Engineer: The target is phosphoribosyl-AMP cyclohydrolase from Bifidobacterium longum: MTDTTYDNSTELDPRIAARLKRDAKGLVAAVIQQYDTREVLMVGYMNDEALRRTLTTGRVTFWSRSRQEYWRKGDTSGHVQYVKGVSLDCDGDALLVEVDQVGAACHTGKRSCFLEGGPLPVVEGHRPAEQ

The starting design is an 84-residue minibinder: VDEKKLEEVREIMKEILKEQSIMEALESIKNEVVRILGIPREFADMFFNSRLEMALENAETEEELLEAMSKAVREAAIEYEKQQ

In silico complex, binder last:
């Protein structure tokens, strides 16, 4: 894997940008997954520049609207997300970001934010008997 | 939980967040929490480093950021008192 195929120091690669289907706020959903266990850790959102930094620096980056600053995940918490891969879904409206997550993804100390939100009650479906 | 101290911290945080960078503000907030609420520095480190990160990710405005951090201060005070 080489960094020369997508590196542009000032903007997101136009070929990638042209494929994105952004929401009204210019954001694309990013599903963050532990690269080896496939555990889903959290869902975040990226604008073009956050995605560019995520693709080129080895660390997941987000935009703070309240501070008007970019922020690398983990800089204050120590719970860094090292990027292992990024994929775009078929419609371009969601990203899969495979990471090596240091520690907890959730602010409560849980590995995954879905552990903190916890389960909703569900009636389980069952496959019909095939034979 | 001392409501007057919580409000004092909130007012100081408002100025810190207005005037300082993210990293400077984090350190200043932790210092004021230690000073005003008597929470040990190690506890403040453990509690606020991740909470500031979440607040930055979620808040759309300065007021939302202040409210998120004010909630974090209250929660830290409650949690510390439970451990006493």
């Amino acid at each position: 894997m080489t960094d020369t195929t997508y590196d542009n120091s000032t903007e997101l690669d136009p070929r990638i940008a042209a494929r994105l289907k952004r929401d009204a706020k210019g954001l694309v959903a990013a599903v963050i997954q532990q690269y080896d266990t496939r555990e889903v850790l959290m869902v975040g959102y990226m604008n073009d520049e956050a995605l560019r930094r995520t693709l080129t620096t080895g660390r997941v980056t987000f935009w703070s609207r309240s501070r008007q600053e970019y922020w690398r995940k983990g800089d204050t918490s120590g719970h860094v997300q090292y990027v292992k891969g990024v994929s775009l879904d078929c419609d371009g409206d969601a990203l899969l970001v495979e990471v090596d997550q240091v520690g907890a993804a959730c602010h409560t100390g849980k590995r995954s934010c879905f552990l903190e939100g916890g389960p909703l009650p569900v009636v389980e479906g069952h496959r019909p008997a095939e034979q | 939980v001392d409501e007057k101290k919580l409000e004092e911290v909130r007012e100081i945080m408002k100025e810190i967040l207005k005037e300082q960078s993210i990293m400077e503000a984090l350190e200043s907030i932790k210092n004021e929490v230690v000073r005003i609420l008597g929470i040990p520095r190690e506890f403040a480190d453990m509690f606020f480093n991740s909470r500031l990160e979440m607040a930055l990710e979620n808040a759309e405005t300065e007021e939302e950021l202040l409210e998120a951090m004010s909630k974090a201060v209250r929660e830290a005070a409650i949690e510390y008192e439970k451990q006493q």

How does it sit on the target?

Analyst: Every structure and binding effect described here is computed, not measured. Binder helix 3 runs along the site, with Glu53 forming a salt bridge to target Lys73 and Ser50, Arg51 and Met54 lying against target His107. From helix 2, Ile22 and Met23 rest on target Trp71. The binder's loops reach target Arg65, Ser66 and Arg67. Each variant is compared with the incumbent, the best design so far.

Engineer: What does p.Leu56Val + p.Asn58Gln do in helix 3?

Analyst: It gives a slight predicted gain, and both edits carry forward. Val56 keeps leucine's backbone hydrogen bond to target Ser64 and its contact with target Trp71, but no longer packs against target Ser64 or Arg67. Gln58 makes a backbone hydrogen bond to target Arg65, which asparagine only grazes. Neither edit can be credited separately.

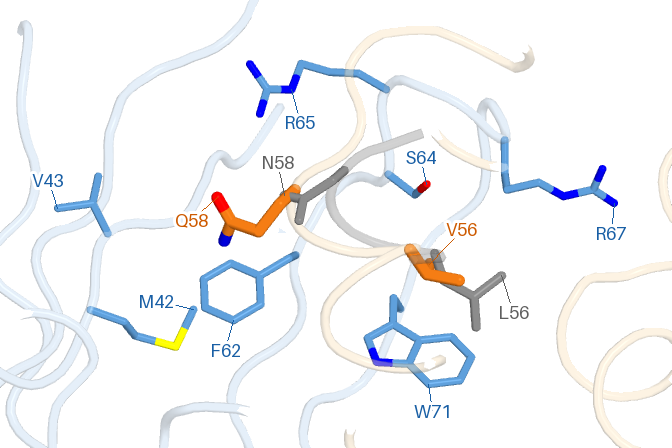
The p.Leu56Val + p.Asn58Gln edits near target Ser64, Arg65, Arg67 and Trp71, with old side chains gray, new ones orange and target residues blue. The close-ups each come from a single predicted structure, whose polar contacts are dashed; the text follows the consensus of the predictions, so the two can differ.

Engineer: And p.Glu53Trp, in the same helix?

Analyst: It is a far poorer predicted binder. In the incumbent, Glu53 pairs with target Lys73 and hydrogen-bonds to target Trp71, Ser77 and the backbone of Gly74, Asp75 and Thr76. With tryptophan, the binder cannot be placed reliably. A bulky, uncharged ring presumably cannot replace a carboxylate among so many hydrogen-bond donors.

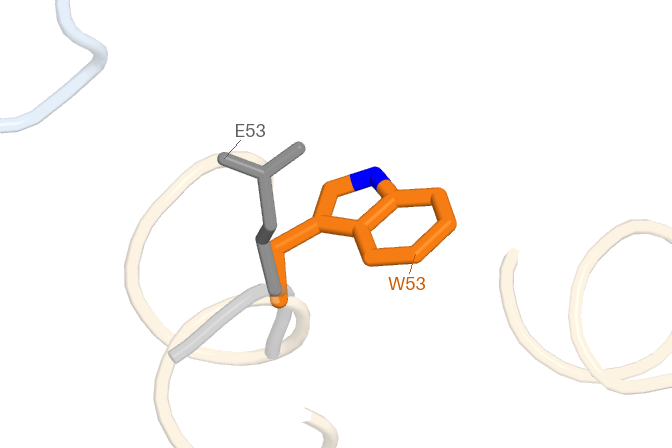
The p.Glu53Trp edit, with the earlier binder superimposed on the variant.

Engineer: How about p.Ala59Ser, in the loop after helix 3?

Analyst: Predicted binding is about the same, so alanine stays. Either residue bonds to target Ser66 backbone to backbone, an interaction that has no need of serine's hydroxyl.

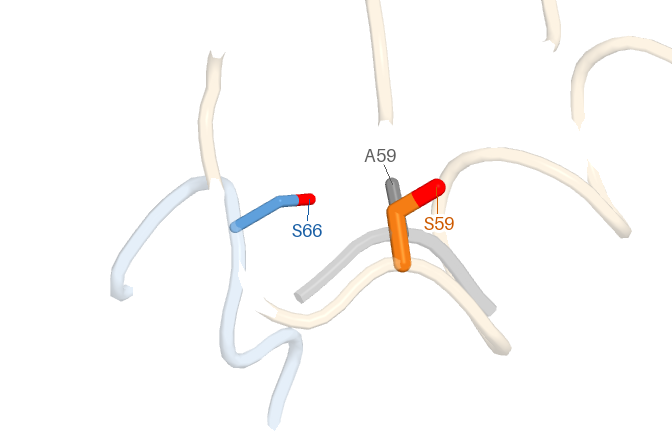
The p.Ala59Ser edit beside target Ser66.

Engineer: What happens with p.Glu53Asp?

Analyst: It brings a large predicted loss. Glutamate's network around target Lys73 and Ser77 gives way to a complex with no dependable arrangement. Aspartate keeps the charge but is one methylene shorter, which suggests that the carboxylate must also reach far enough into this target loop.

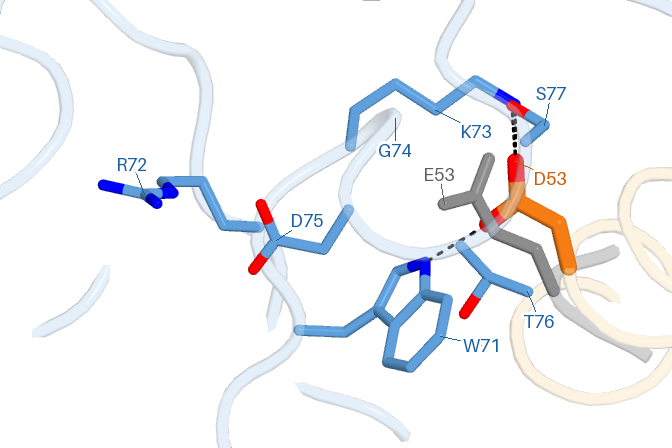
The p.Glu53Asp edit with the target stretch from Trp71 to Ser77.

Engineer: What about p.Thr61Ser, just before helix 4?

Analyst: It probably underperforms in silico and is not kept. Both residues merely brush target Ser66. Elsewhere, binder Ile22 loses its contacts with target Glu69, but nothing at the edited position clearly explains the result.

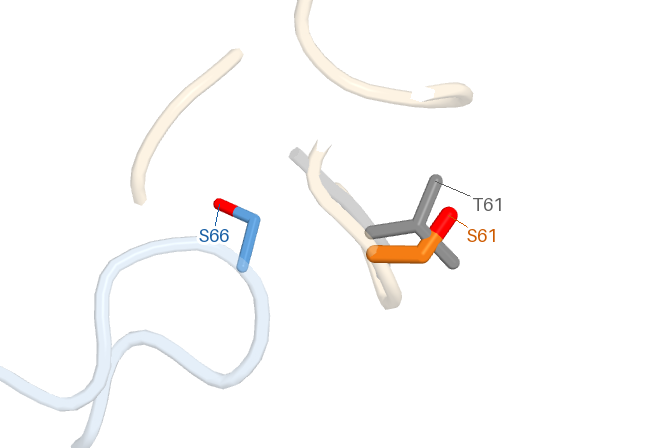
The p.Thr61Ser edit near target Ser66.

Engineer: How does p.Ile22Leu fare in helix 2?

Analyst: It is a poorer predicted binder. Isoleucine fits against target Arg67, Glu69 and Trp71. Leucine keeps the backbone hydrogen bond to target Glu69 but stops packing against it, and binder Glu53 loses its bonds to the backbone of target Asp75 and Thr76. The two side chains are isomers, so shape is the likely cause.

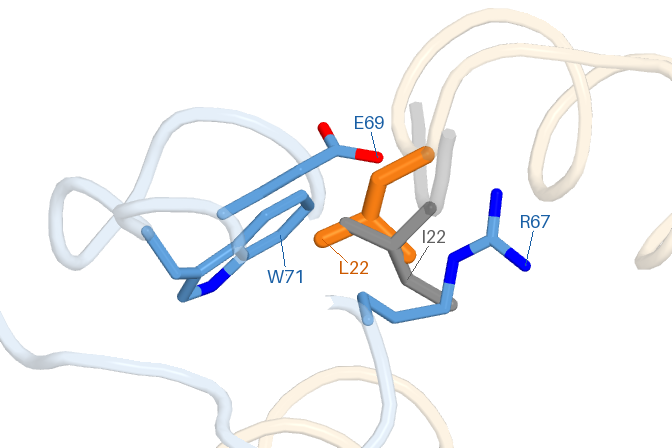
The p.Ile22Leu edit among target Arg67, Glu69 and Trp71.

Engineer: And p.Leu26Thr, a turn further along?

Analyst: There is no clear predicted change, and leucine remains. Leucine touches target Trp71 and Thr76, while the smaller threonine reaches only the latter. Binder Ile22 and Met23 also come away from target Trp71, though new packing elsewhere, including binder Leu17 against target Arg67, may compensate.

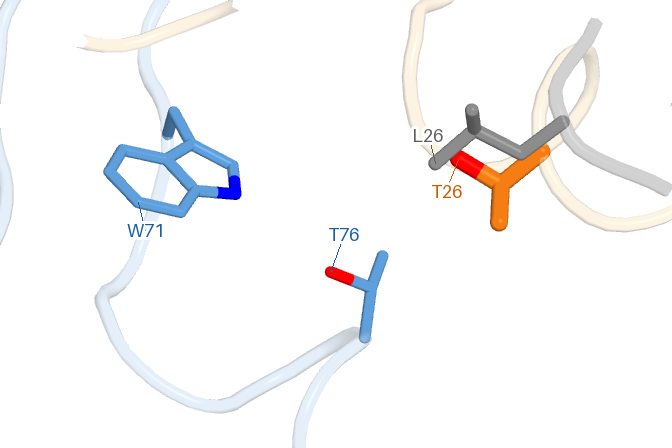
The p.Leu26Thr edit with target Trp71 and Thr76.

Engineer: What comes of p.Ser21Arg, in the loop before helix 2?

Analyst: It outperforms the incumbent in silico and carries forward. Serine hardly reaches target Arg67 or Glu69, whereas arginine lies against that glutamate. A long, positively charged side chain plausibly suits an acidic neighbor, even though binder Leu26 loses touch with target Thr76.

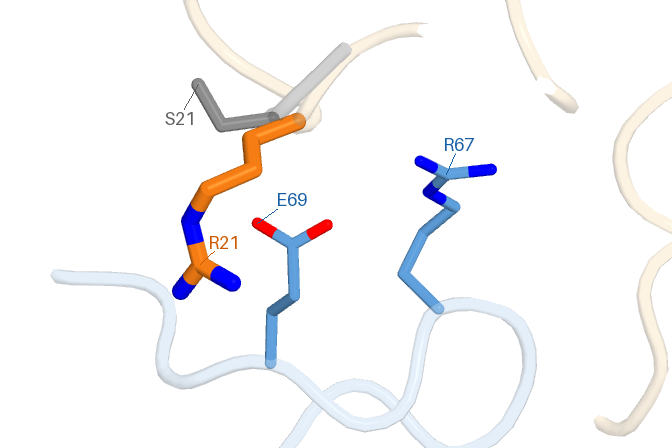
The p.Ser21Arg edit beside target Arg67 and Glu69.

Engineer: What about p.Glu60Asn, in the loop after helix 3?

Analyst: It ties with the incumbent in silico and is set aside. Glutamate's salt bridge and packing with target Arg65 become a hydrogen bond from asparagine. A neutral polar partner appears to serve about as well as a charged one here.

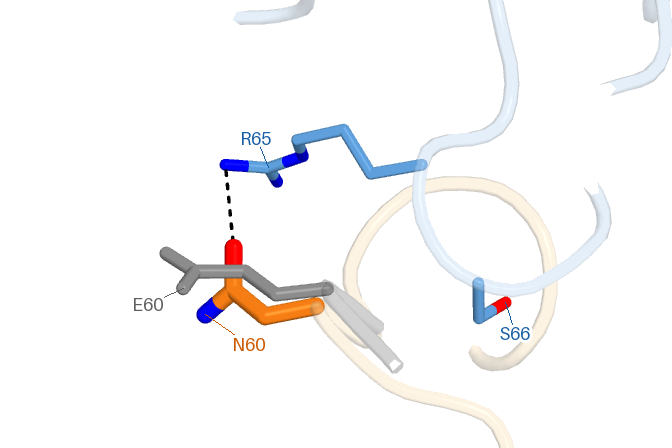
The p.Glu60Asn edit near target Arg65 and Ser66.

Engineer: How does p.Ile22Pro + p.Glu57Leu compare, in helices 2 and 3?

Analyst: Predicted binding is roughly level, so neither is kept. Pro22 retains isoleucine's packing partners but loses the backbone hydrogen bond to target Glu69, consistent with proline having no amide hydrogen. Leu57 gives up glutamate's polar bonds to target Trp71 and Lys73, still touches both, and adds target Phe62. The edits could be individually neutral or could offset each other.

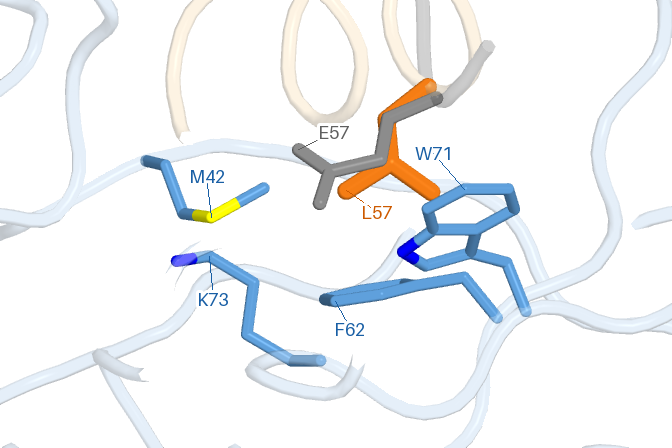
The p.Glu57Leu edit among target Met42, Phe62, Trp71 and Lys73.

Engineer: And p.Glu57Ile by itself?

Analyst: That is a large predicted gain, and it becomes the incumbent. Glutamate's salt bridge to target Lys73 and hydrogen bond to target Trp71 disappear, while isoleucine nestles against both residues and target Phe62. Binder Met54 also gains contact with target Met42. Aromatic rings and lysine's hydrocarbon stem probably suit a nonpolar partner better than a charge that must shed water. Leu57 reaches the same residues, so either Pro22 masks a benefit in that variant or isoleucine's shape matters.

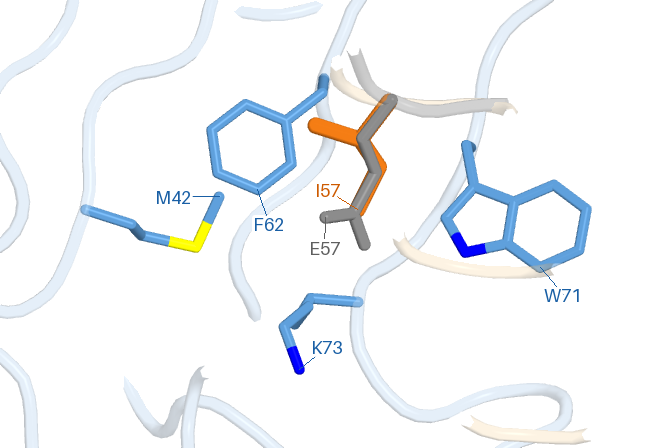
The p.Glu57Ile edit among target Met42, Phe62, Trp71 and Lys73.

Engineer: What does p.Val56Ala do next door?

Analyst: It underperforms in silico by a wide margin. Like valine, alanine makes the backbone hydrogen bond to target Ser64 and touches target Trp71, so its partners alone do not explain the drop. A lone methyl may cover the ring too thinly. Binder Asn49 also loses a hydrogen bond to the backbone of target Thr76.

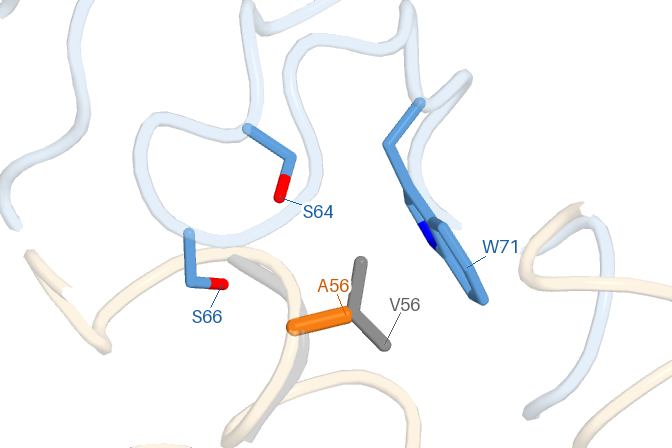
The p.Val56Ala edit with target Ser64, Ser66 and Trp71.

Engineer: What about the loop edits p.Gln20Met + p.Ala59Gln?

Analyst: Together they leave predicted binding essentially unchanged, and the incumbent stands. Met20 preserves glutamine's backbone hydrogen bond to target Arg67. Gln59 keeps alanine's link to target Ser66 and adds further backbone bonding there. Both positions work through the main chain, which may explain the tolerance.

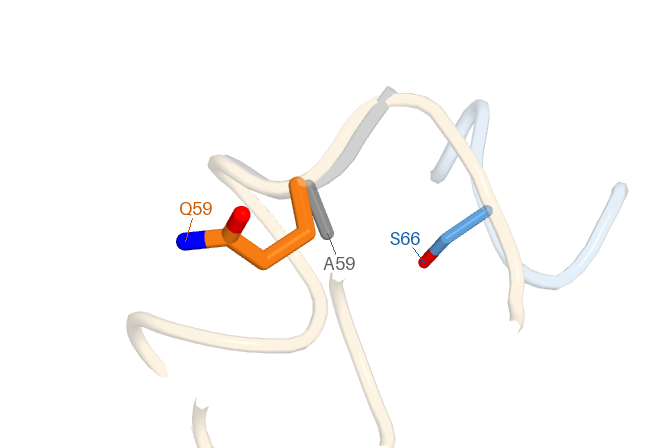
The p.Ala59Gln edit beside target Ser66.

Engineer: And p.Glu62Asn, in helix 4?

Analyst: It is a comparable predicted binder and is not adopted. Glutamate forms a salt bridge with target Arg67, while asparagine only skims target Ser66 and Arg67. That bridge seems to add little, as is common when water competes for surface charges.

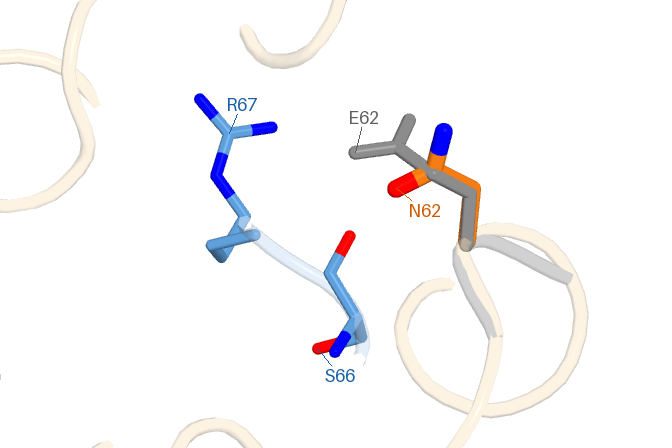
The p.Glu62Asn edit near target Ser66 and Arg67.

Engineer: How does p.Ser50Glu do in helix 3?

Analyst: The result is a predicted loss. Serine simply rests against target His107. Glutamate keeps that contact and adds a salt bridge to target Lys73, hydrogen bonds to target Ser77 and His79, and packing against target Ser77 and Cys106. These may not repay the cost of fitting a larger, charged group near binder Glu53, which already engages the same lysine.

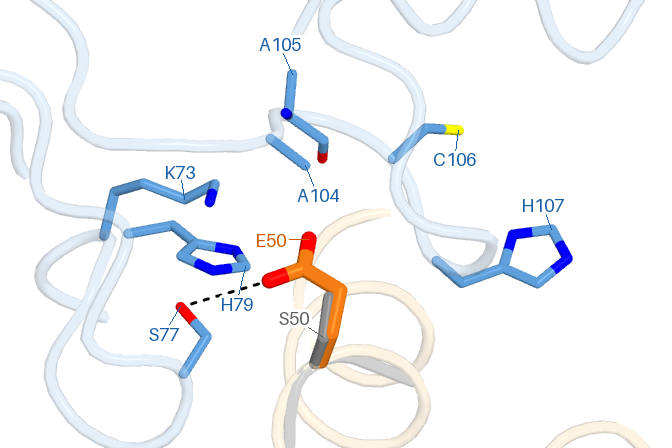
The p.Ser50Glu edit among target Lys73, Ser77, His79, Cys106 and His107.

Engineer: What happens with p.Ala59Trp?

Analyst: It underperforms the incumbent in silico. The backbone link to target Ser66 survives and gains further bonding, while binder Ile57 loses its packing against target Lys73. Since serine and glutamine appear tolerated here, the much bulkier ring may disturb how the neighboring helix sits.

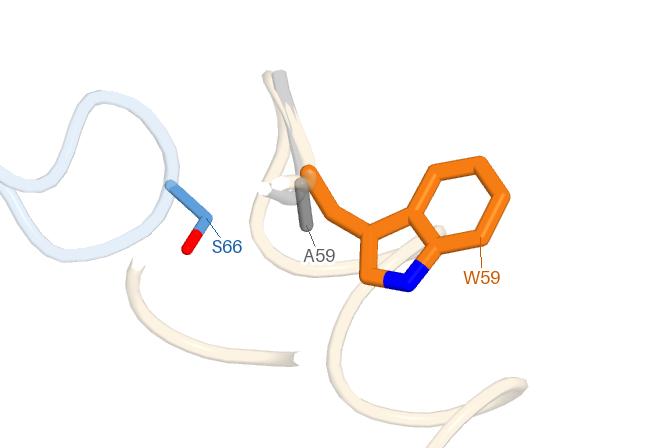
The p.Ala59Trp edit beside target Ser66.

Engineer: And p.Ala59Ser on the present incumbent?

Analyst: Again there is no appreciable predicted change, so Ala59 stays. Serine holds the same backbone bond to target Ser66. The salt bridge from binder Glu62 to target Arg67 drops out, another sign that it is dispensable.

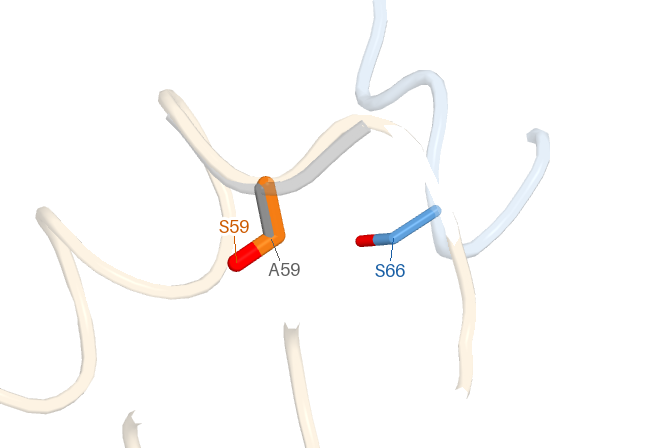
The p.Ala59Ser edit next to target Ser66.

Engineer: What about p.Met23Trp, in helix 2?

Analyst: That makes a poorer predicted binder. Methionine lies against target Trp71 and Thr76, and tryptophan adds target Asp75. Binder Glu53 loses its bond to that aspartate's backbone, but this also happens in neutral variants. Possibly a flexible chain follows this surface better than a rigid ring.

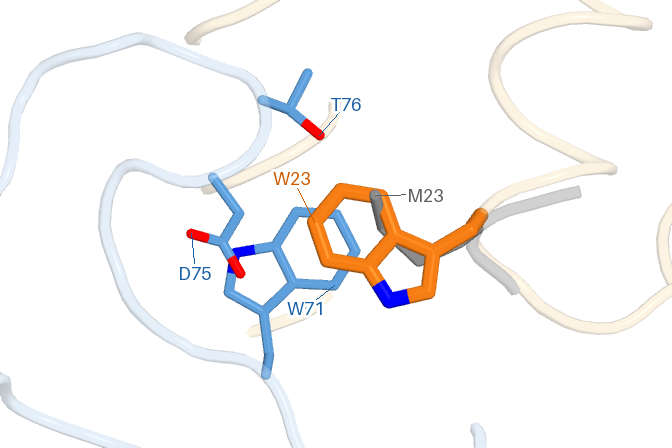
The p.Met23Trp edit with target Trp71, Asp75 and Thr76.

Engineer: How does p.Ser50Tyr + p.Ala59Ser turn out?

Analyst: It shows a predicted loss. Tyrosine extends beyond serine's contact with target His107 to target His79, Thr108 and Gly109, while Ser59 keeps the backbone bond to target Ser66. Because p.Ala59Ser alone is neutral on this incumbent, tyrosine is the likely cause. Taken with the glutamate result, this suggests that binder position 50 suits a small residue.

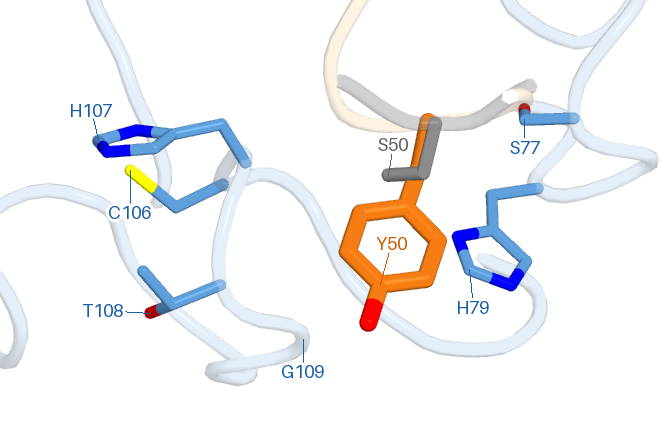
The p.Ser50Tyr edit near target His79, His107, Thr108 and Gly109.

Engineer: Which design is best overall?

Analyst: The one carrying p.Ser21Arg + p.Leu56Val + p.Glu57Ile + p.Asn58Gln. It is a far better predicted binder than the start, and its interface is modelled with confidence. Its sequence is: VDEKKLEEVREIMKEILKEQRIMEALESIKNEVVRILGIPREFADMFFNSRLEMAVIQAETEEELLEAMSKAVREAAIEYEKQQ

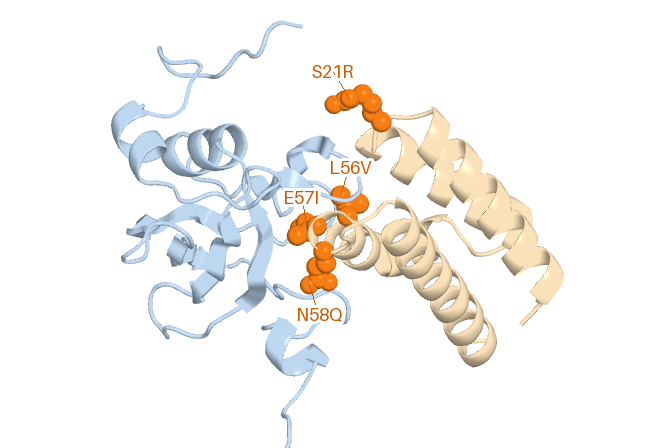
The whole final complex, with the target pale blue, the binder pale orange and side chains that differ from the start as orange spheres.

Engineer: What does this target want from a binder?

Analyst: The predictions favor a polar anchor beside a nonpolar patch. The anchor is binder Glu53, with the length and charge to engage target Lys73, Ser77 and the backbone between them. The patch covers target Trp71 with binder Ile22, Met23, Val56 and Ile57, the last also reaching target Phe62 and giving the largest predicted gain. At the edge, binder Arg21 is favored opposite target Glu69, and the two form a salt bridge in the final model.

Binder positions 20, 26, 60 and 62 appear more forgiving, as does 59 with serine or glutamine. The predictions argue against aspartate or tryptophan at 53, alanine at 56, leucine at 22, tryptophan at 23 or 59, glutamate or tyrosine at 50, and probably serine at 61. Several of those edits add contacts and still lower predicted binding, so the fit of a side chain is a better guide than how much it touches.